Target, oligoribonuclease: MKTRNDLWVWIDLEMTGLDLSKCVIVEIATVITDKSLDIIAKGPDIVIKRSKSDMAKIEEWPKKMHDKSGLLKSIDNSDIKLKEAEKITLDFISKFVEKNSSPLCGNTIYQDRMFLKKEMPKLEKYLHYRNIDVSTLKELYKAWKGDTKNLPVKKSNHRAMTDILESIDEMKWYKENFLTF

Starting minibinder: GKSPAEQIAEKEEAIQETRNWFGRMMAKTQVKVDAAKAAGDKKATAINEQLFAARERKGDDEVDKLQIQIQALQ

Computed backbone of the complex, before any changes:
Amino acid sequence: MKTRNDLWVWIDLEMTGLDLSKCVIVEIATVITDKSLDIIAKGPDIVIKRSKSDMAKIEEWPKKMHDKSGLLKSIDNSDIKLKEAEKITLDFISKFVEKNSSPLCGNTIYQDRMFLKKEMPKLEKYLHYRNIDVSTLKELYKAWKGDTKNLPVKKSNHRAMTDILESIDEMKWYKENFLTF
Amino acid sequence: GKSPAEQIAEKEEAIQETRNWFGRMMAKTQVKVDAAKAAGDKKATAINEQLFAARERKGDDEVDKLQIQIQALQ
Repeated sequence: MKTRNDLWVWIDLEMTGLDLSKCVIVEIATVITDKSLDIIAKGPDIVIKRSKSDMAKIEEWPKKMHDKSGLLKSIDNSDIKLKEAEKITLDFISKFVEKNSSPLCGNTIYQDRMFLKKEMPKLEKYLHYRNIDVSTLKELYKAWKGDTKNLPVKKSNHRAMTDILESIDEMKWYKENFLTF
Repeated sequence: GKSPAEQIAEKEEAIQETRNWFGRMMAKTQVKVDAAKAAGDKKATAINEQLFAARERKGDDEVDKLQIQIQALQ
């Protein structure tokens, strides 16, 4: 199997909240695209079992969202722990992507990267230090086109694989409708 | 299902709940920023400023998504 240096790794995380000192990763999904945003491979979507102490620190708003999406129940039922989730994810990525060749791609992805640095450092170090952040395109679109009301409707159900696919679709929308080539 | 009018009402309530919760959390985070600055704790200041910004962005993004969904129902 040959790794490539022209592919992009997309990651989305679900967490128990935004406070890095208290909150933890509970779901990770991965997708590989080429630079034209065509999907090369959909990777695993892993729900991660966390301790009762970690889950007790879940913030109120994320708790409501994760209950509604079914993620809380999936966490209770999962038998995959943090280190195993990192290994499965990295094993998938390394089948396709050469080390240090892909930026980390996603939406507001700097936030996800901070959690990866803390909890999945082997995965984080496998990726190039640069990010491709869909939210940057959203900010530029707002600044130069005036609002976001023309953007595609997202269901945004707070589940990692669905959110990745919506982020890729949003980037395609910017490529086709906002950026000039 | 729910009628478009009922769906819009639910999403408007969700917007208000989102603004209220994120507003409370940002206010709490600002207190921590101020305390860390007064103590000269640069590490704690940076951590809490990052958290404030993350909460502001997340709240704004969630409200934006709901507003776009409401517009699609009208």

The binder's two helices lay across a target site comprising the L18–D19 loop, the region around W61, a helical stretch bearing S135 and K138, and the loop from K149 to H158. All structures and binding outcomes described here were computed, not measured. Each variant was compared with the parent sequence, meaning the best design up to that point.

## Variant 1: F22L, L51E, D64E

Binder F22 packed on target W61, L51 lay against target L18 and D19, and D64 formed a salt bridge with target K138. Modeled together, the changes appeared to impair binding severely. No reliable pose emerged. A carboxylate beside target D19 may have been repelled, but the changes were not tested separately.

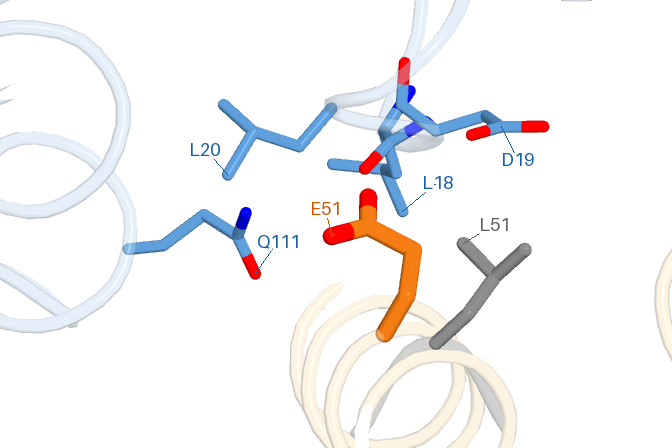
L51E overlaid on the parent's pose near target L18, D19, L20 and Q111, with the old side chain gray, the new one orange and target residues blue. Only one of the repeated predictions is pictured each time, with dashes for its possible hydrogen bonds; some don't hold up in repeat predictions, and the text doesn't count them.

## Variant 2: R57G, E62Y

Binder R57 touched target T108 and hydrogen-bonded to S135; binder E62 touched target W61 and hydrogen-bonded to H158. The predicted effect on binding was unfavorable. Glycine made no lasting contact, and tyrosine rested on target W61 and H158 without the hydrogen bond. Either polar loss could have been responsible.

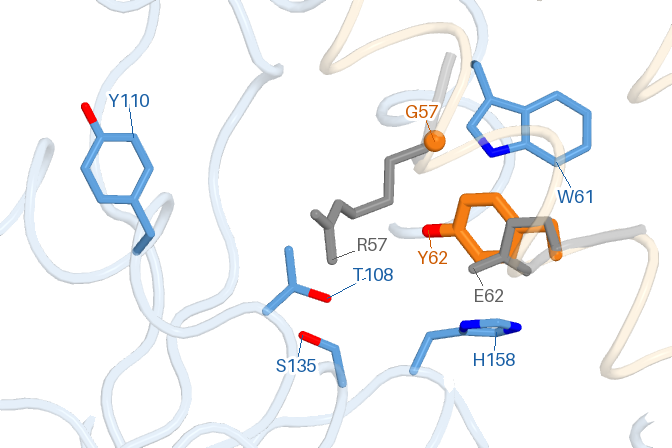
E62Y and R57G with target W61, T108, Y110, S135 and H158.

## Variant 3: W21Y, Q71R

Binder W21 covered target E59 through P62, and Q71 touched target K149. Predicted recognition of the target improved, and this variant became the parent sequence. Y21 packed on target E60 and W61, while R71 kept the K149 contact and added a hydrogen bond to target T148. That bond may have helped, although binder E62 lost its bond to target H158.

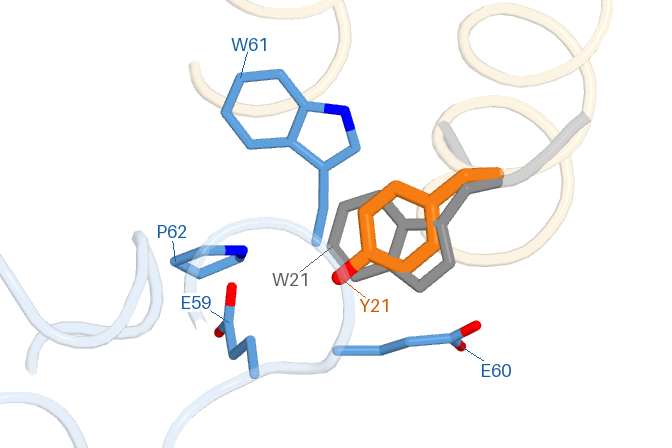
W21Y with target E59, E60, W61 and P62.

## Variant 4: I68F

Binder I68 packed on target L151 and V153. With phenylalanine there, computed binding went down. The ring touched target T148 and L151 but no longer V153, suggesting that this loop accommodated an aliphatic side chain more readily than a bulky aromatic one.

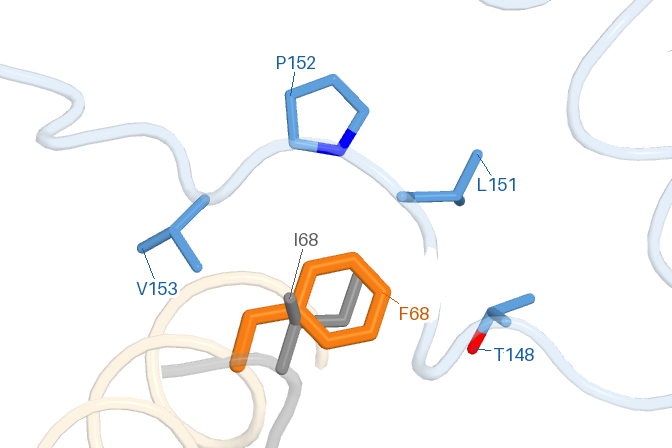
I68F with target T148, L151, P152 and V153.

## Variant 5: A14L, M25H, I68L

Binder A14 and M25 had no persistent target contacts, while I68 lay against target L151 and V153. The variant was predicted to bind better and became the parent sequence. In a shifted pose, L14 packed on target M65, L68 met target K149, and H25 touched target L18 and D19 while hydrogen-bonding to E59. Binder T18 also gained a hydrogen bond to target W61. Broader engagement of the first helix probably helped, though no single change could be credited.

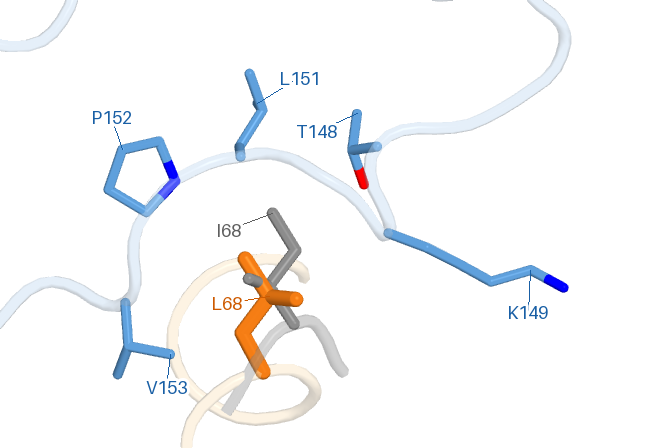
I68L with target T148, K149, L151, P152 and V153.

## Variant 6: R55F

Binder R55, on the second helix, packed on target L18 and hydrogen-bonded to its backbone. With phenylalanine present, the binder's hold was expected to tighten, and the change was carried forward. F55 packed on both target L18 and Q111, and binder K58 also reached Q111. Nonpolar packing against the leucine apparently outweighed the lost hydrogen bond.

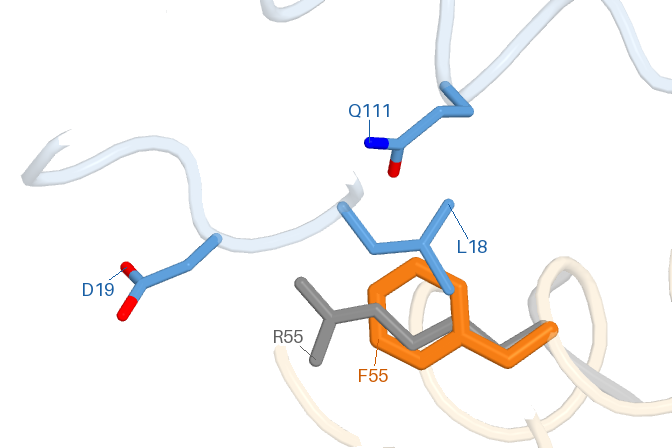
R55F with target L18, D19 and Q111.

## Variant 7: Y21E, D64E

Binder Y21 now packed on target L18, E59, W61 and P62, hydrogen-bonding to E59 and the L18 backbone. Binder D64 paired with target K138 and K142. In the model, these changes greatly impaired binding, and no dependable pose was found. Replacing a well-packed ring with a negative charge near target E59 was a plausible cause. However, D64E was also in variant 1, which likewise lacked a pose.

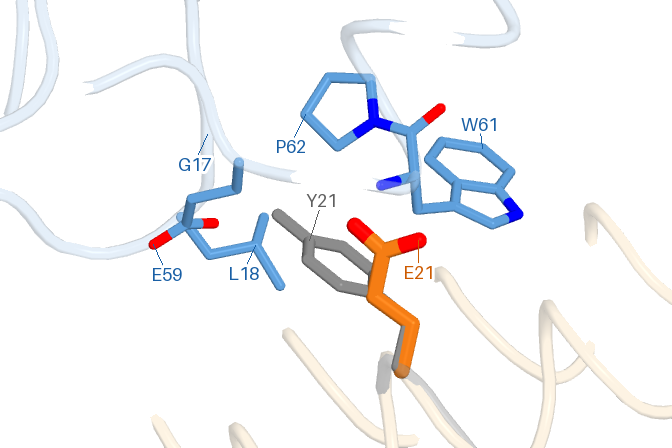
Y21E overlaid on the parent's pose with target G17, L18, E59, W61 and P62.

## Variant 8: T18H, I47E, R71K

Binder T18 packed on and hydrogen-bonded to target W61, I47 grazed target Y110 and M114, and R71 touched target K149. The computed effect was strongly unfavorable. H18 preserved both interactions with target W61, but E47 and K71 made no stable contacts. The pose moved and binder L14 left target M65, perhaps because the larger histidine displaced the first helix.

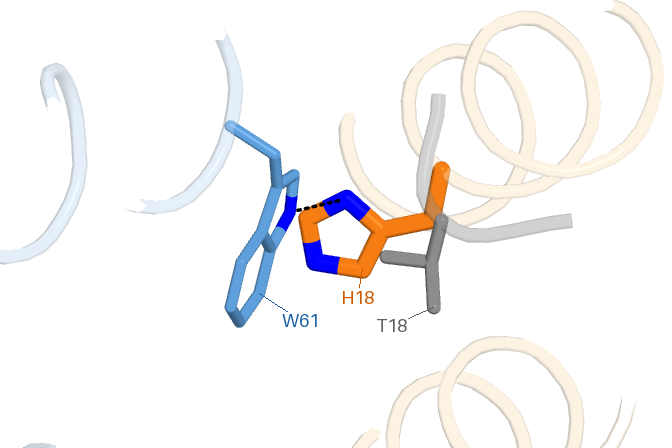
T18H with target W61.

## Variant 9: E17D, F55Y, D61Q

Binder E17 and D61 formed salt bridges with target K64 and K138, respectively, and F55 packed on target L18 and Q111. Predicted recognition was far poorer than in the parent sequence. Y55 hydrogen-bonded to target E59 and Q61 to target T108, but the pose shifted and both bridges disappeared. The new bonds apparently did not compensate.

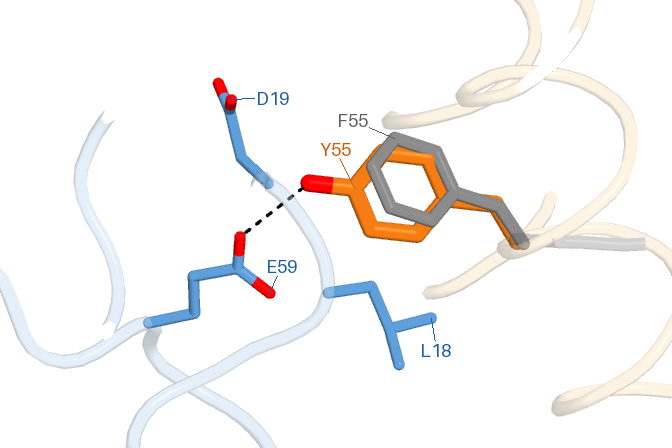
F55Y with target L18, D19 and E59, the parent binder overlaid on the new pose.

## Variant 10: R57W

Binder R57 hydrogen-bonded to target S135 and formed a salt bridge with E139. With tryptophan there, modeled binding fell sharply. The indole only brushed target E139, and across the interface binder Y21 lost target L18. This isolated change suggested that the polar patch needed arginine's charge and hydrogen bonding rather than bulk.

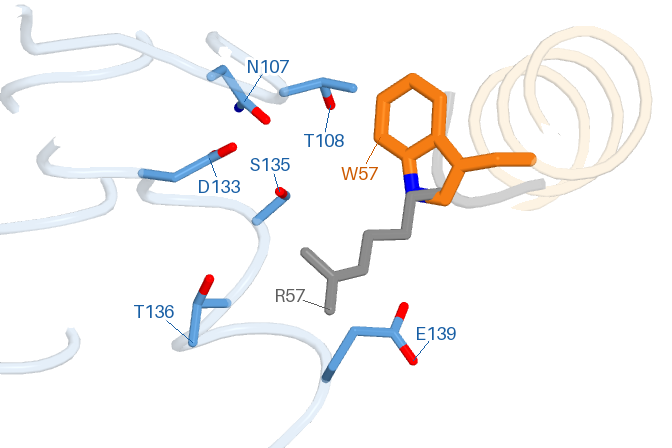
R57W with target N107, T108, D133, S135, T136 and E139.

## Variant 11: Q50R, L51Y, R57M

Binder Q50 and L51 packed on target Y110, while R57 engaged target S135 and E139. The variant was predicted to bind worse. R50 stayed on target Y110, Y51 moved to target M114, and M57 packed on target T108 and S135. Methionine offered reach without charge, so the missing salt bridge probably contributed.

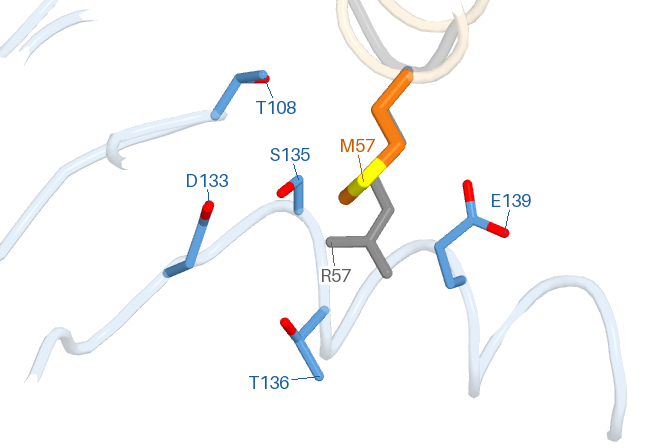
R57M with target T108, D133, S135, T136 and E139.

## Variant 12: F55P, D60E, E62D

Binder F55 packed on target L18 and Q111, D60 skimmed target K142, and E62 touched target W61 and hydrogen-bonded to H158. With these changes, the hold was expected to loosen greatly. P55 retained only target L18, E60 approached the like-charged target E139, and the shorter D62 lost the hydrogen bond. Proline may also have strained the helix.

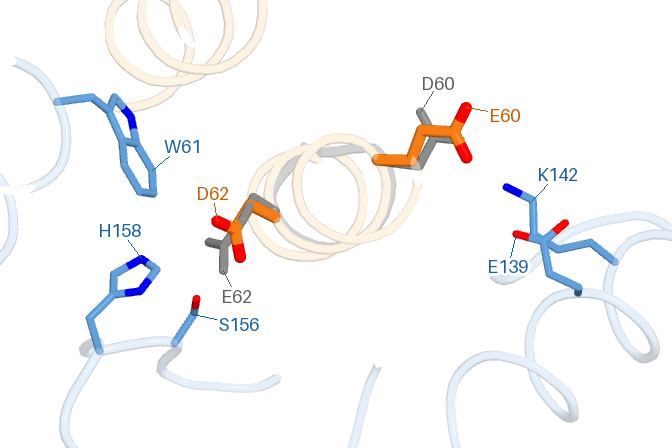
E62D and D60E with target W61, E139, K142, S156 and H158.

## Variant 13: V31A

Binder V31, in the first helix, had no regular contact with the target. Modeling alanine there appeared to impair binding substantially. A31 made no contact either, so direct interactions did not explain the result. Binder Y21 and F22 both lost target L18, possibly because valine had supported the binder's own packing.

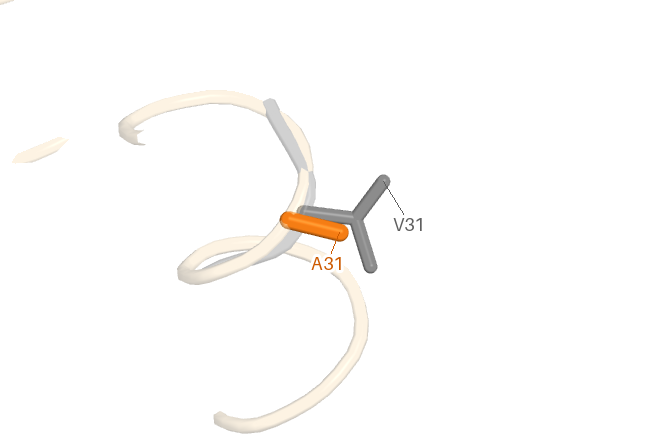
V31A, with the parent binder overlaid on the new pose and no target residue near enough to draw.

## Variant 14: E17K, F55Y

Binder E17 paired with target K64, and F55 lay on target L18 and Q111. The predicted effect was very unfavorable. K17 lost the salt bridge, while Y55 kept target L18 but traded Q111 for E59 in a shifted pose. As in variant 9, either the lost charge pair or the added hydroxyl could have been the cause.

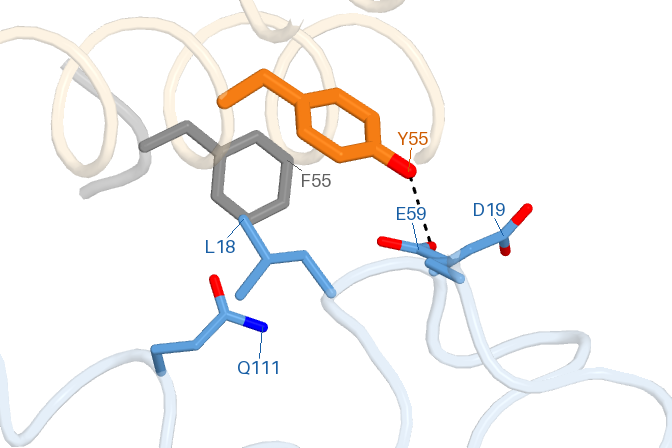
F55Y with target L18, D19, E59 and Q111.

## Variant 15: H25M, R57N, D61W

Binder H25 contacted target L18, D19 and E59, R57 engaged target S135 and E139, and D61 paired with target K138. Computed recognition was much poorer than in the parent sequence. The pose moved, M25 and N57 made no sustained contacts, and binder W61 only grazed the target. Losing polar anchors on both helices was the likely reason.

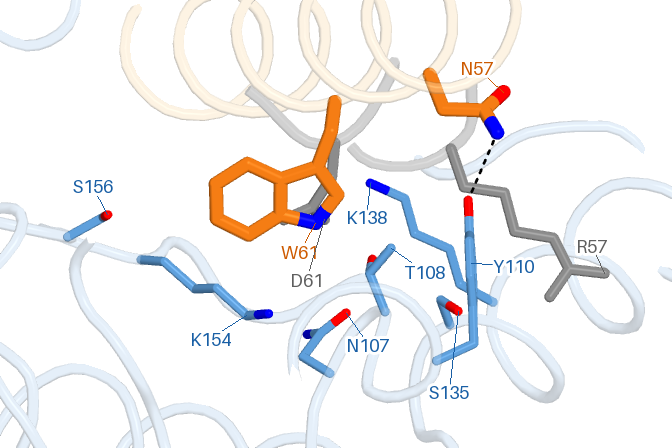
R57N and D61W with target N107, T108, Y110, S135, K138, K154 and S156.

## What the predictions favored

The best design was variant 6, carrying A14L, W21Y, M25H, R55F, I68L and Q71R. It had a confidently modeled interface and was predicted to bind far better than the starting binder.

Final sequence: GKSPAEQIAEKEELIQETRNYFGRHMAKTQVKVDAAKAAGDKKATAINEQLFAAFERKGDDEVDKLQLQIRALQ

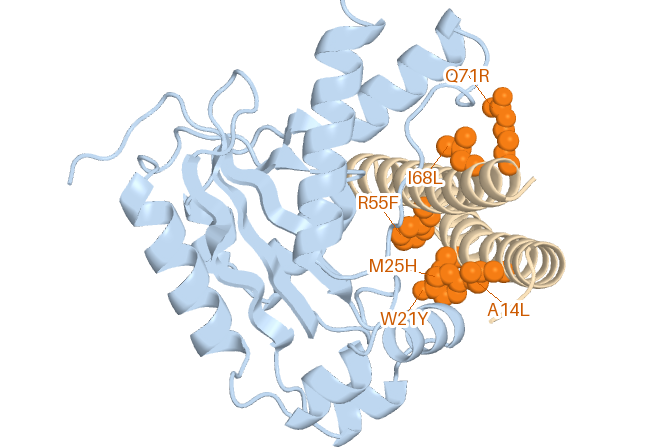
The final complex, with the target pale blue, the binder pale orange and side chains differing from the start as orange spheres.

Around target L18 and W61, the predictions favored a cluster of binder rings: Y21, F22, H25 and F55, with Y21 and H25 also hydrogen-bonding to target E59. Binder T18 supplied a small polar partner for target W61, and leucines at binder positions 14 and 68 packed on target M65 and K149.

Elsewhere they favored complementary charge: binder R57 against target E139, E17 against target K64, and D61 and D64 against target K138. The clearest evidence, from single changes, supported phenylalanine at binder position 55, arginine at 57, an aliphatic residue at 68 and valine at 31, even though that valine lay outside the interface.

The predictions argued against uncharged replacements for binder R57, phenylalanine at 68 and alanine at 31. Acidic residues at binder positions 21 or 51, glutamate at 64, tyrosine or proline at 55, and shortening or reversing the charge of E17 also looked best avoided, although these were tested only in combination.